Reshaping an antibody against a putative Se/S carrier protein

The target, a putative Se/S carrier protein-like domain-containing protein from Oscillospiraceae (possibly just one domain of it): MLEKRKWLLLTFYTTAGVMALERTCTQAGLPGRIVPVPRSITADCGMAWRCEPSLRQQVVPLADPNEVMGIYELEI

The starting antibody Fv, with its heavy and light variable domains: VH: QVQLVQSGAEVKKPGSSVKVSCKASGYTFASRPMHWVRQAPGQGLEWIGYIFPSYGITEYNQNFKDKATITADESTNTAYMELSSLRSEDTAFYFCARGGTILAYWGQGTTVTVSS VL: DIQLTQSPSSLSASVGDRVTMSCKSSQSDSGGILLEYYLAWYQQKPGKAPKLLIYWVDVLQSGVPSRFSGSGSGTDFTLTISSLQPEDIATYYCHQGYLPPTFGGGTKLEIK

A model of the two together, with the target as the first chain:
Amino acid sequence: MLEKRKWLLLTFYTTAGVMALERTCTQAGLPGRIVPVPRSITADCGMAWRCEPSLRQQVVPLADPNEVMGIYELEI
Amino acid sequence: QVQLVQSGAEVKKPGSSVKVSCKASGYTFASRPMHWVRQAPGQGLEWIGYIFPSYGITEYNQNFKDKATITADESTNTAYMELSSLRSEDTAFYFCARGGTILAYWGQGTTVTVSS
Amino acid sequence: DIQLTQSPSSLSASVGDRVTMSCKSSQSDSGGILLEYYLAWYQQKPGKAPKLLIYWVDVLQSGVPSRFSGSGSGTDFTLTISSLQPEDIATYYCHQGYLPPTFGGGTKLEIK
Repeated sequence: MLEKRKWLLLTFYTTAGVMALERTCTQAGLPGRIVPVPRSITADCGMAWRCEPSLRQQVVPLADPNEVMGIYELEI
Repeated sequence: QVQLVQSGAEVKKPGSSVKVSCKASGYTFASRPMHWVRQAPGQGLEWIGYIFPSYGITEYNQNFKDKATITADESTNTAYMELSSLRSEDTAFYFCARGGTILAYWGQGTTVTVSS
Repeated sequence: DIQLTQSPSSLSASVGDRVTMSCKSSQSDSGGILLEYYLAWYQQKPGKAPKLLIYWVDVLQSGVPSRFSGSGSGTDFTLTISSLQPEDIATYYCHQGYLPPTFGGGTKLEIK
């Protein structure tokens, strides 16, 4: 089995919200990916930005708080 | 501009019900949760529940599961909260608020007074 | 459920004073949640809806005066007004937005 590792996830209400963060992070050279929200967090649908936890202080301030559903550090 | 406009004050007798409305404008109504919050006179704020219209999801504070029913009408961009079996302890200000983890936009509040 | 305890319950200060108030949570993190990213402060004047001041512990909401600031980590959070103004008379609530959302009991701020 692949080893689980800790990720920072920012979950979003809309695709437009997560794509806005993706664009800003790409422009800032901050790596990450758009992924579906893990079912372990919620049964609800949604999209998340997944990145290294070490980027937390750089990434979180770039997110619009009105678009963010939740912020997690999880092993997945 | 995001605006939340609530229905007017209500005076009700014990045992009756009341339905408070919250009409939203300035955003895509179904794409965000709408929360309801109670404040009894001179008291603090108490979360009642929310509805997330696009997913058909409602969640309630356990203390309100048998008291409150939250609904939404996407055709009119309006959320509703109905309180049943009213008692004098239900006398309070009731607010709607848009958001998830933060509540940046609030309605003006609706006073519900329950008296005999 | 995460409980928030605010202190003091009431506070009296003079115009120009530095004012601080406290919010303590019953737990810091649960289920991978980073509580600091759910912690906000609201100002409420009588007969009005609460107004968001600060979110994510220390980020100032647009349009809020810079004399307001937030700080804290773990379970201990603080709201500070660096120089009290007459219009700052209100009750202040901390709030955490994870499910179920909860509010602190409030700190009522008055002018001496």

Residues are numbered sequentially along each chain, not by an antibody numbering scheme. All structures and effects on binding described here come from computation, and none has been measured.

The site on the target has a hydrophobic stretch made of helix residues V60 and P61, loop residues A63, P65 and V68, and a strand running from M69 to L74. Around it lie the aromatic Y13 and several charges: D44, R56, E67 and E73.

At the start, heavy R32, P33 and F52 gather around target Y13, while heavy I102 and light Y55 rest on target P65. Light W56 covers the hydrophobic stretch, and CDR-L1 follows the strand, with light E36 forming a salt bridge to target R56. Each mutant is built on the best design so far, the incumbent, and compared with it.

1. The first mutant combines heavy R32→T, I57→V and R98→Q with light G31→Y, and is predicted to diminish binding sharply. It yields no reliable model of the complex. In the incumbent, heavy R32 in CDR-H1 lies against target Y13, hydrogen bonds to the backbone of N66 and forms a salt bridge with E67. The other three positions only graze the target. Threonine has neither arginine's reach nor its charge, which makes it the natural suspect, but the four substitutions cannot be separated.

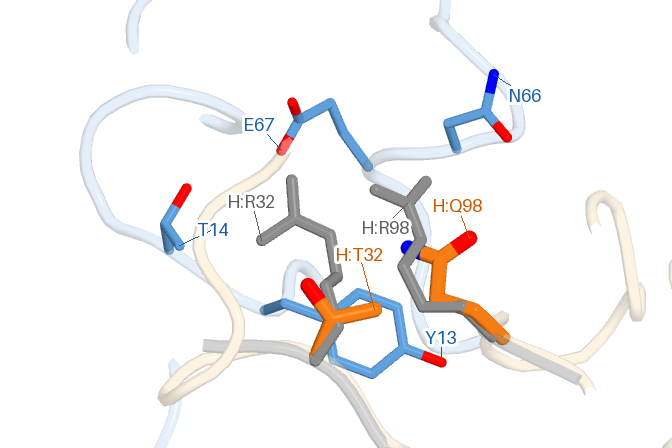
Heavy R32→T and R98→Q, laid onto the incumbent's pose near target Y13, T14, N66 and E67, with old side chains gray, new ones orange and target residues blue. Only one of the repeated predictions is pictured each time, with dashes for its possible hydrogen bonds; the text counts only contacts that most of the models share.

2. Light W56→E, in CDR-L2, is predicted to be strongly deleterious. The tryptophan spans target V60, A63, P65, V68 and I71, all nonpolar, and with glutamate there the complex cannot be modelled with confidence. The likely cost is twofold: a broad ring is lost, and a charge arrives on a surface with nothing to pair with it.

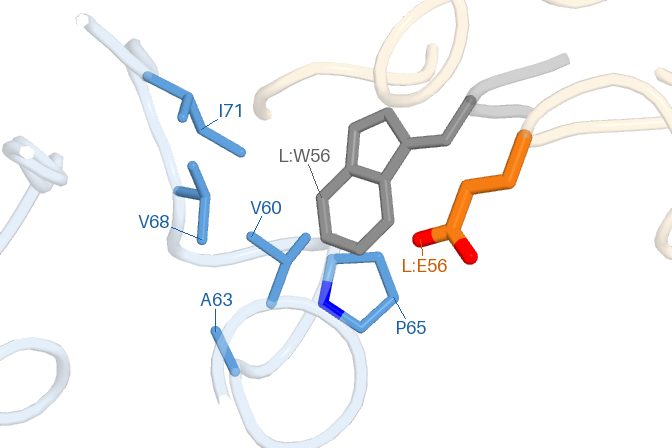
Light W56→E with target V60, A63, P65, V68 and I71.

3. Heavy R32→S comes together with three CDR-L1 substitutions, light G32→W, E36→Q and Y38→V, and the set is predicted to diminish binding. No dependable pose emerges. Heavy R32 and light E36 supply salt bridges to target E67 and R56, and their neutral replacements can make neither. Valine also cannot reproduce the hydrogen bond from light Y38 to the backbone of target I71, and tryptophan adds bulk where light G32 meets the backbone of target E73. Any of these could contribute.

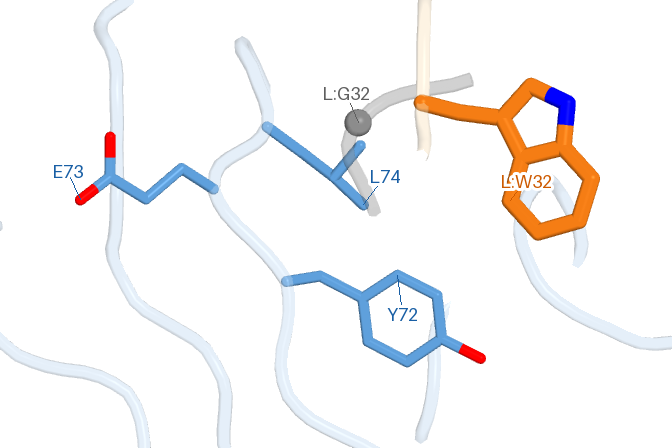
Light G32→W, laid onto the incumbent's pose beside target Y72, E73 and L74.

4. With heavy G100→E, in CDR-H3, predicted binding falls steeply. The glycine only brushes target Y13, yet the mutant has no trustworthy docked structure. A residue with little contact can still matter: glycine may leave needed room or allow a particular loop shape, and a charged side chain may be hard to bury here.

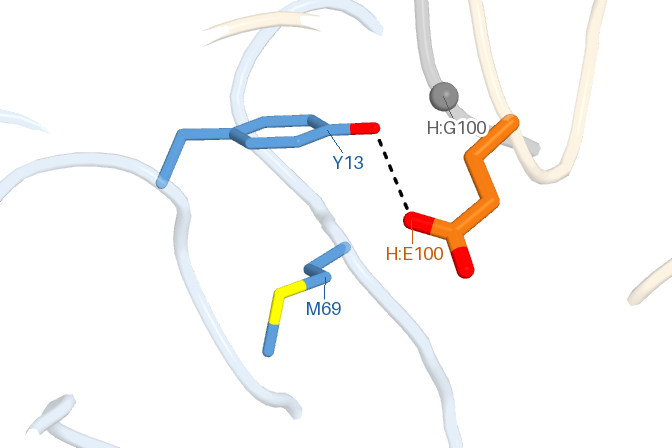
Heavy G100→E with target Y13 and M69.

5. Light G32→H is predicted to be neutral. The backbone hydrogen bond between this position and target E73 survives, and the histidine adds contact with target Y72 and L74 to no net advantage. A bond made by main-chain atoms can tolerate a new side chain, so this glycine appears far less constrained than heavy G100.

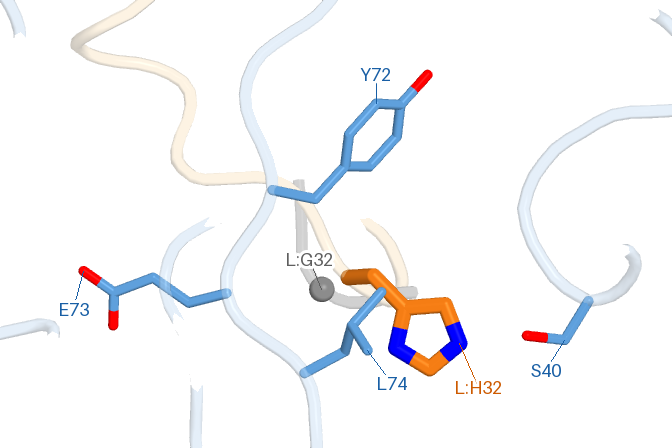
Light G32→H with target S40, Y72, E73 and L74.

6. Heavy G100→D is predicted to be highly deleterious. As with glutamate, the glycine's glancing contact with target Y13 gives way to a complex that cannot be placed reliably. Shortening the acid by one carbon is no remedy, which suggests a problem with the negative charge, with having a side chain at all, or both.

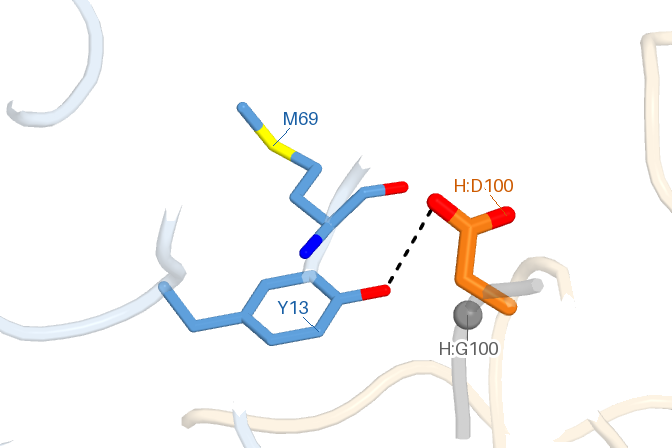
Heavy G100→D with target Y13 and M69.

7. Light Y38→F leaves predicted binding essentially unchanged. The ring stays against target G70, but without its hydroxyl it loses the hydrogen bond to the backbone of I71. Elsewhere, heavy Y55 gains a hydrogen bond to the backbone of target Y13, and light W56 slips off target A63. The hydroxyl seems dispensable, or else its loss is offset.

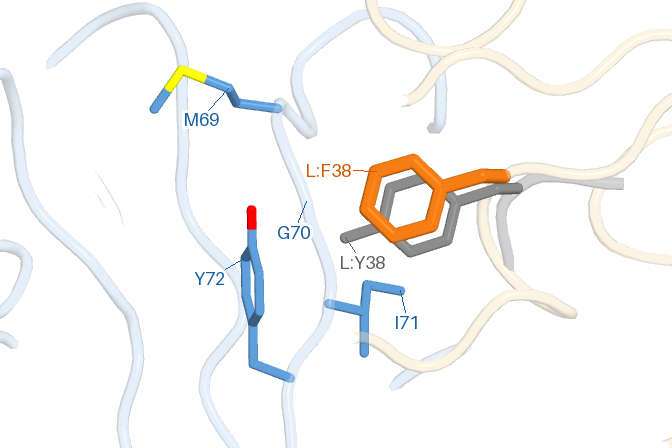
Light Y38→F with target M69, G70, I71 and Y72.

8. Light L34→I, in CDR-L1, is predicted to boost binding, and this mutant becomes the incumbent. Leucine touches target R56, Y72 and E73. Isoleucine keeps R56 and E73, lets go of Y72 and gains a backbone-to-backbone hydrogen bond with I71. The loop may simply sit better along the target strand, although that bond is not a lasting feature of later models.

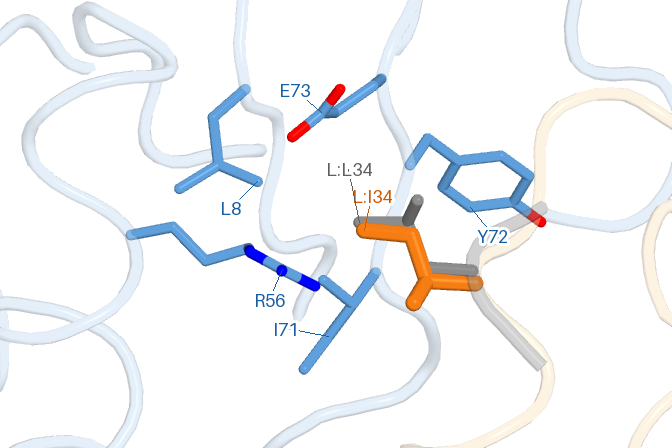
Light L34→I with target L8, R56, I71, Y72 and E73.

9. Heavy Y55→R and T101→I, joined by light G32→N and P100→R, are predicted to be beneficial, and all four are carried forward. In CDR-H2, the tyrosine lies on target C45, whereas the arginine reaches D44 and M69 and forms a salt bridge with the aspartate. In CDR-H3, a threonine that skims the surface becomes an isoleucine seated on target V68, a good nonpolar match. Light N32 retains the backbone bond to target E73 and adds contact with L74, while light R100 in CDR-L3, like the proline, makes no consistent contact. Light W56 also gains contact with target P61 and V68, and heavy G100 loses a backbone hydrogen bond to target Y13. The credit belongs to the group.

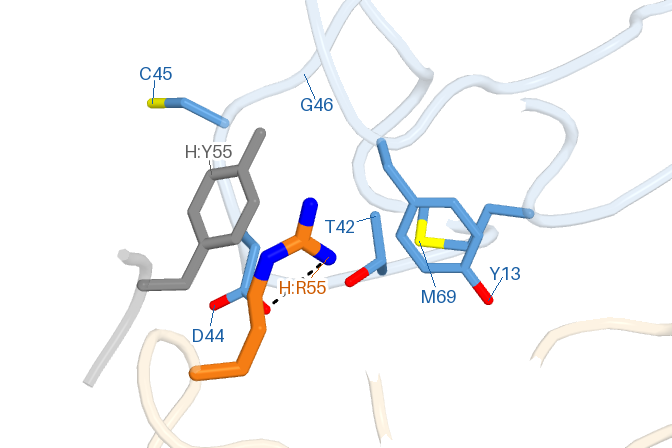
Heavy Y55→R with target Y13, T42, D44, C45, G46 and M69.

10. Heavy I102→M, in CDR-H3, is predicted to diminish binding. Both side chains rest on target P65, but in the mutant the neighboring heavy I101 comes away from target V68. The stiffer, branched isoleucine may help hold the loop so that both residues meet the surface.

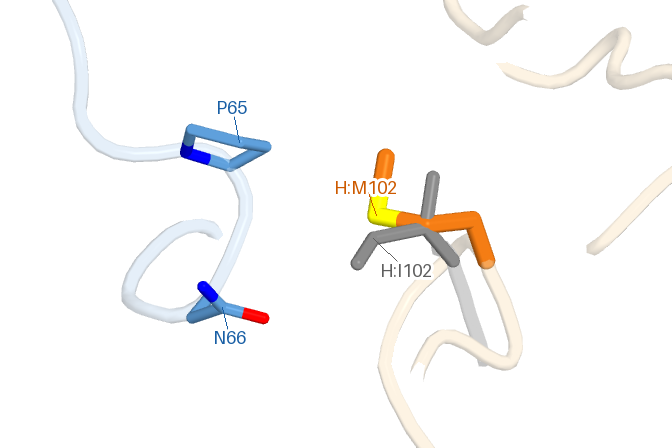
Heavy I102→M with target P65 and N66.

11. The next mutant carries heavy F52→R, R55→Y and I101→S plus light L35→I, and its predicted effect is deleterious. Heavy R52 takes over the salt bridge to target D44, but the phenylalanine's contact with Y13 is gone, and the restored heavy Y55 finds no regular partner. Heavy S101 only skims the surface where isoleucine sat on target V68, and light W56 loses target P61. Light position 35 stays clear of the target either way. Moving the salt bridge apparently does not make up for the nonpolar contacts surrendered.

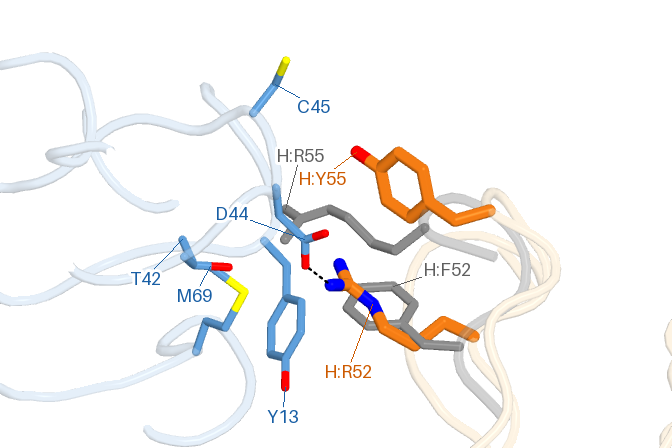
Heavy R55→Y and F52→R with target Y13, T42, D44, C45 and M69.

12. Four heavy substitutions, R32→N, R55→S, G100→S and I102→L, are predicted to diminish binding greatly. Both arginines' salt bridges vanish: heavy N32 just reaches target N66, and heavy S55 loses touch with the target. Heavy L102 stays on target P65, but heavy I101 again leaves target V68. Heavy S100 actually gains contacts, lying against target Y13 and hydrogen bonding to the backbone of P65 and V68. A small neutral side chain can thus be modelled at this position, though whether it helps or hurts is hidden by the other changes.

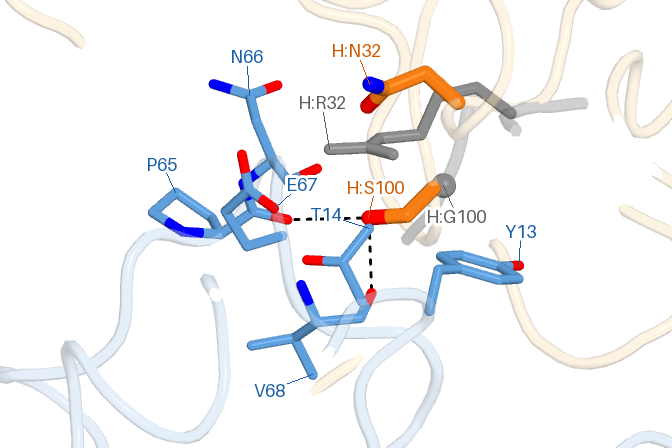
Heavy G100→S and R32→N with target Y13, T14, P65, N66, E67 and V68.

13. A boost to binding is predicted for heavy F29→L and P33→H with light L35→I, making this the new incumbent. In CDR-H1, proline simply lies against target Y13. Histidine keeps that contact, adds a hydrogen bond to Y13 and extends to M69, as suits a ring that is both flat and polar. Heavy F52 now touches target M69 too, and heavy I101 reaches target I71. Heavy position 29 and light position 35 make no persistent contact before or after. The histidine is the most plausible source of the gain, but it is not tested alone.

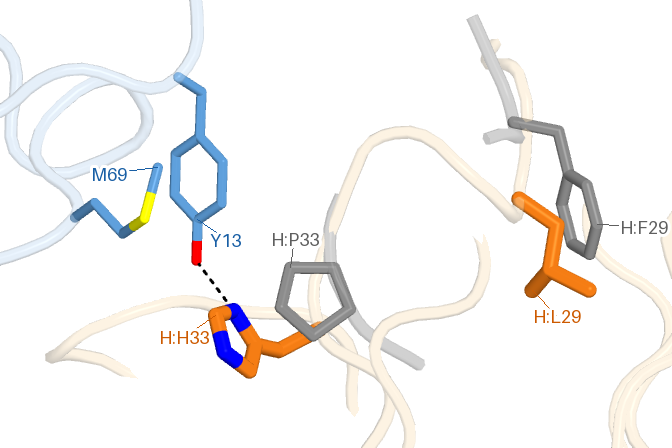
Heavy P33→H and F29→L with target Y13 and M69.

14. Heavy I57→S, in CDR-H2, is predicted to make no real difference. Neither side chain engages the target, so trading a nonpolar group for a small polar one has little to disturb. The incumbent keeps its isoleucine.

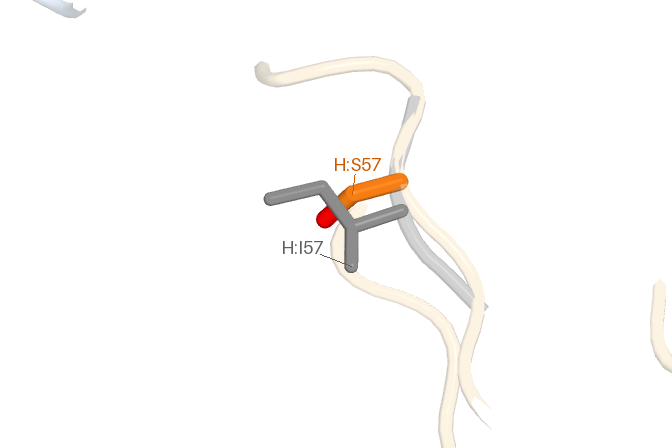
Heavy I57→S, with no target residue close enough to be drawn.

15. For heavy R55→N, the prediction is neutral. Arginine's salt bridge to target D44 is replaced by a hydrogen bond from asparagine to the same residue. This position apparently needs no positive charge, provided it offers the aspartate a polar partner. The arginine stays.

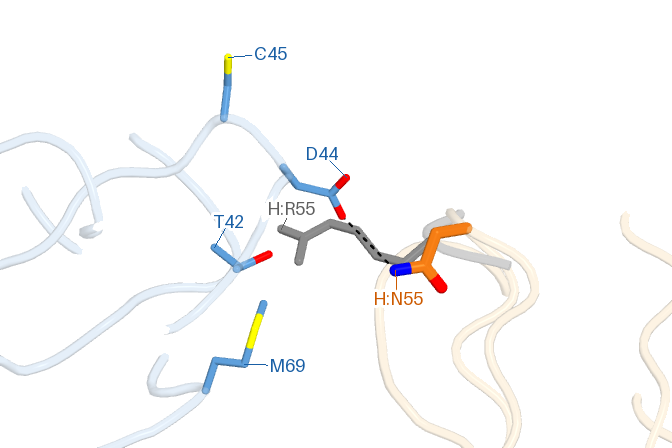
Heavy R55→N with target T42, D44, C45 and M69.

16. Heavy G100→E, this time with light I33→V, Y55→D and V59→I, is predicted to be severely deleterious. The complex has no credible pose. In the incumbent, the glycine grazes target Y13 and V68, while light I33, Y55 and V59 rest on target Y72, P65 and P61, respectively. The glutamate could be explanation enough, given mutant 4, but putting aspartate at framework position light 55 also swaps a ring for a charge beside a nonpolar proline.

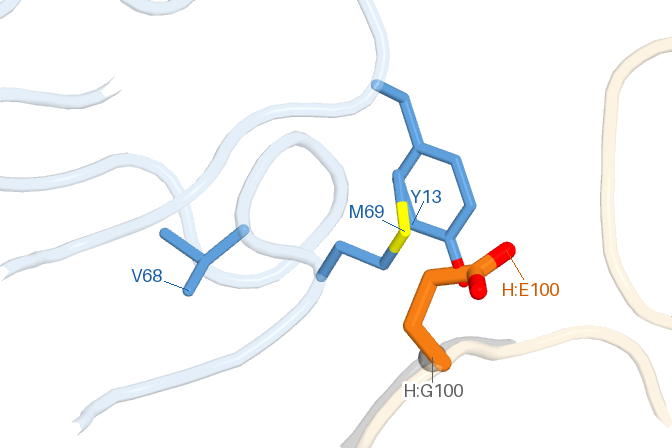
Heavy G100→E, laid onto the incumbent's pose near target Y13, V68 and M69.

17. Light I34→M is predicted to be neutral and is not retained. Isoleucine here touches target E73, and methionine touches R56 instead. Since unbranched methionine does about as well, branching alone is unlikely to explain isoleucine's earlier edge over leucine. The contacts do not settle the reason.

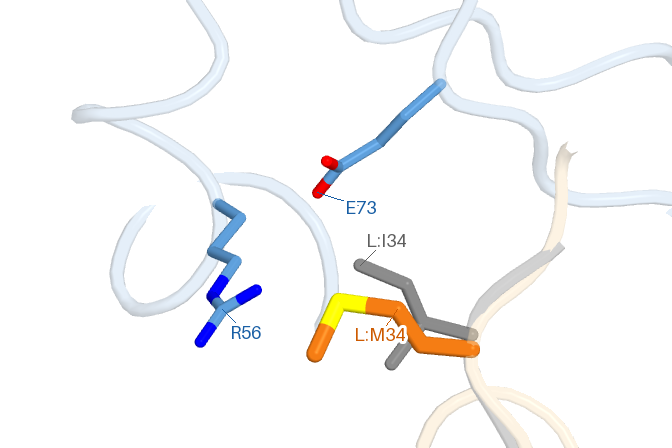
Light I34→M with target R56 and E73.

18. Heavy S31→V, I101→H and Y105→L, together with light Y37→M, are predicted to diminish binding. Light Y37 in CDR-L1 contacts target L8, R56, V60, I71 and E73, and hydrogen bonds to E73. Methionine keeps R56, V60 and I71 but loses the rest. Heavy H101 holds target V68 but not I71, and heavy R55 exchanges its salt bridge to target D44 for contact with C45 and a hydrogen bond to the backbone of A43. Heavy positions 31 and 105 have little contact to lose. Several losses probably share the cost.

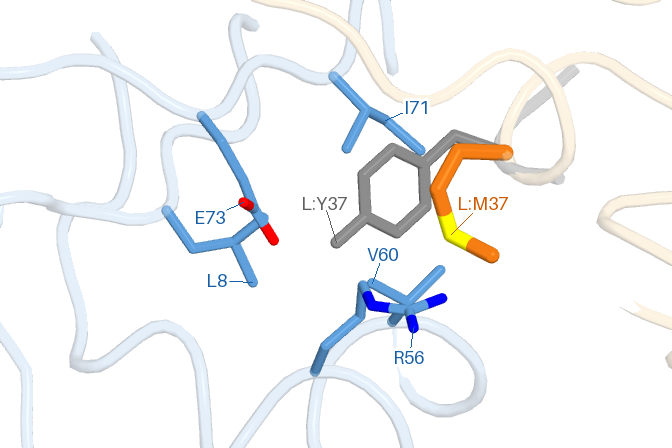
Light Y37→M with target L8, R56, V60, I71 and E73.

The best design overall is mutant 13. It carries heavy F29→L, P33→H, Y55→R and T101→I, and light G32→N, L34→I, L35→I and P100→R. Its interface is modelled with confidence, and it is predicted to bind far better than the starting antibody.

The final sequence: VH: QVQLVQSGAEVKKPGSSVKVSCKASGYTLASRHMHWVRQAPGQGLEWIGYIFPSRGITEYNQNFKDKATITADESTNTAYMELSSLRSEDTAFYFCARGGIILAYWGQGTTVTVSS VL: DIQLTQSPSSLSASVGDRVTMSCKSSQSDSGNIIIEYYLAWYQQKPGKAPKLLIYWVDVLQSGVPSRFSGSGSGTDFTLTISSLQPEDIATYYCHQGYLRPTFGGGTKLEIK

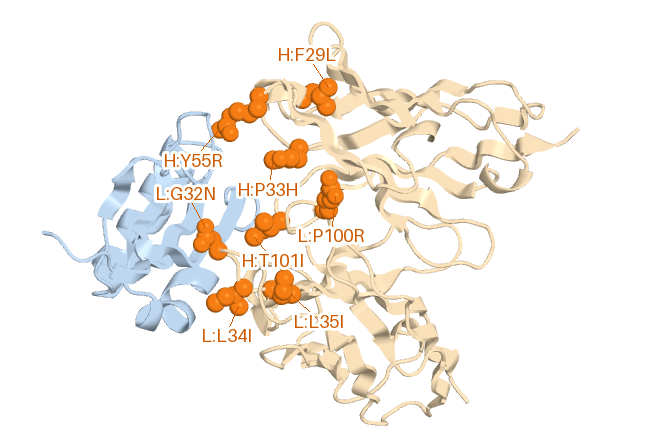
The final complex, with the target pale blue, the binder pale orange and side chains that differ from the start shown as orange spheres.

So what does this target want? The predictions favor nonpolar cover over its hydrophobic stretch: a large aromatic at light 56, isoleucine at heavy 102 on target P65 and, on evidence from combined mutants, isoleucine at heavy 101 on target V68 and I71. Around target Y13 and M69, the preferred design has an aromatic at heavy 52 and a hydrogen-bonding histidine at heavy 33.

At the edges, the predictions favor a polar partner for target D44, either arginine or asparagine at heavy 55. They also support keeping heavy R32 opposite target E67, light E36 opposite target R56 and light Y37 against the helix and strand, although none of these is changed in isolation. Along the strand, light 34 does well with isoleucine or methionine, light 38 accepts either tyrosine or phenylalanine, and light 32 keeps its backbone bond with several side chains.

The clearest things to avoid are acidic residues at heavy 100, where glycine is the safest choice, and glutamate in place of light W56. Even the mild swap to methionine at heavy 102 carries a predicted cost.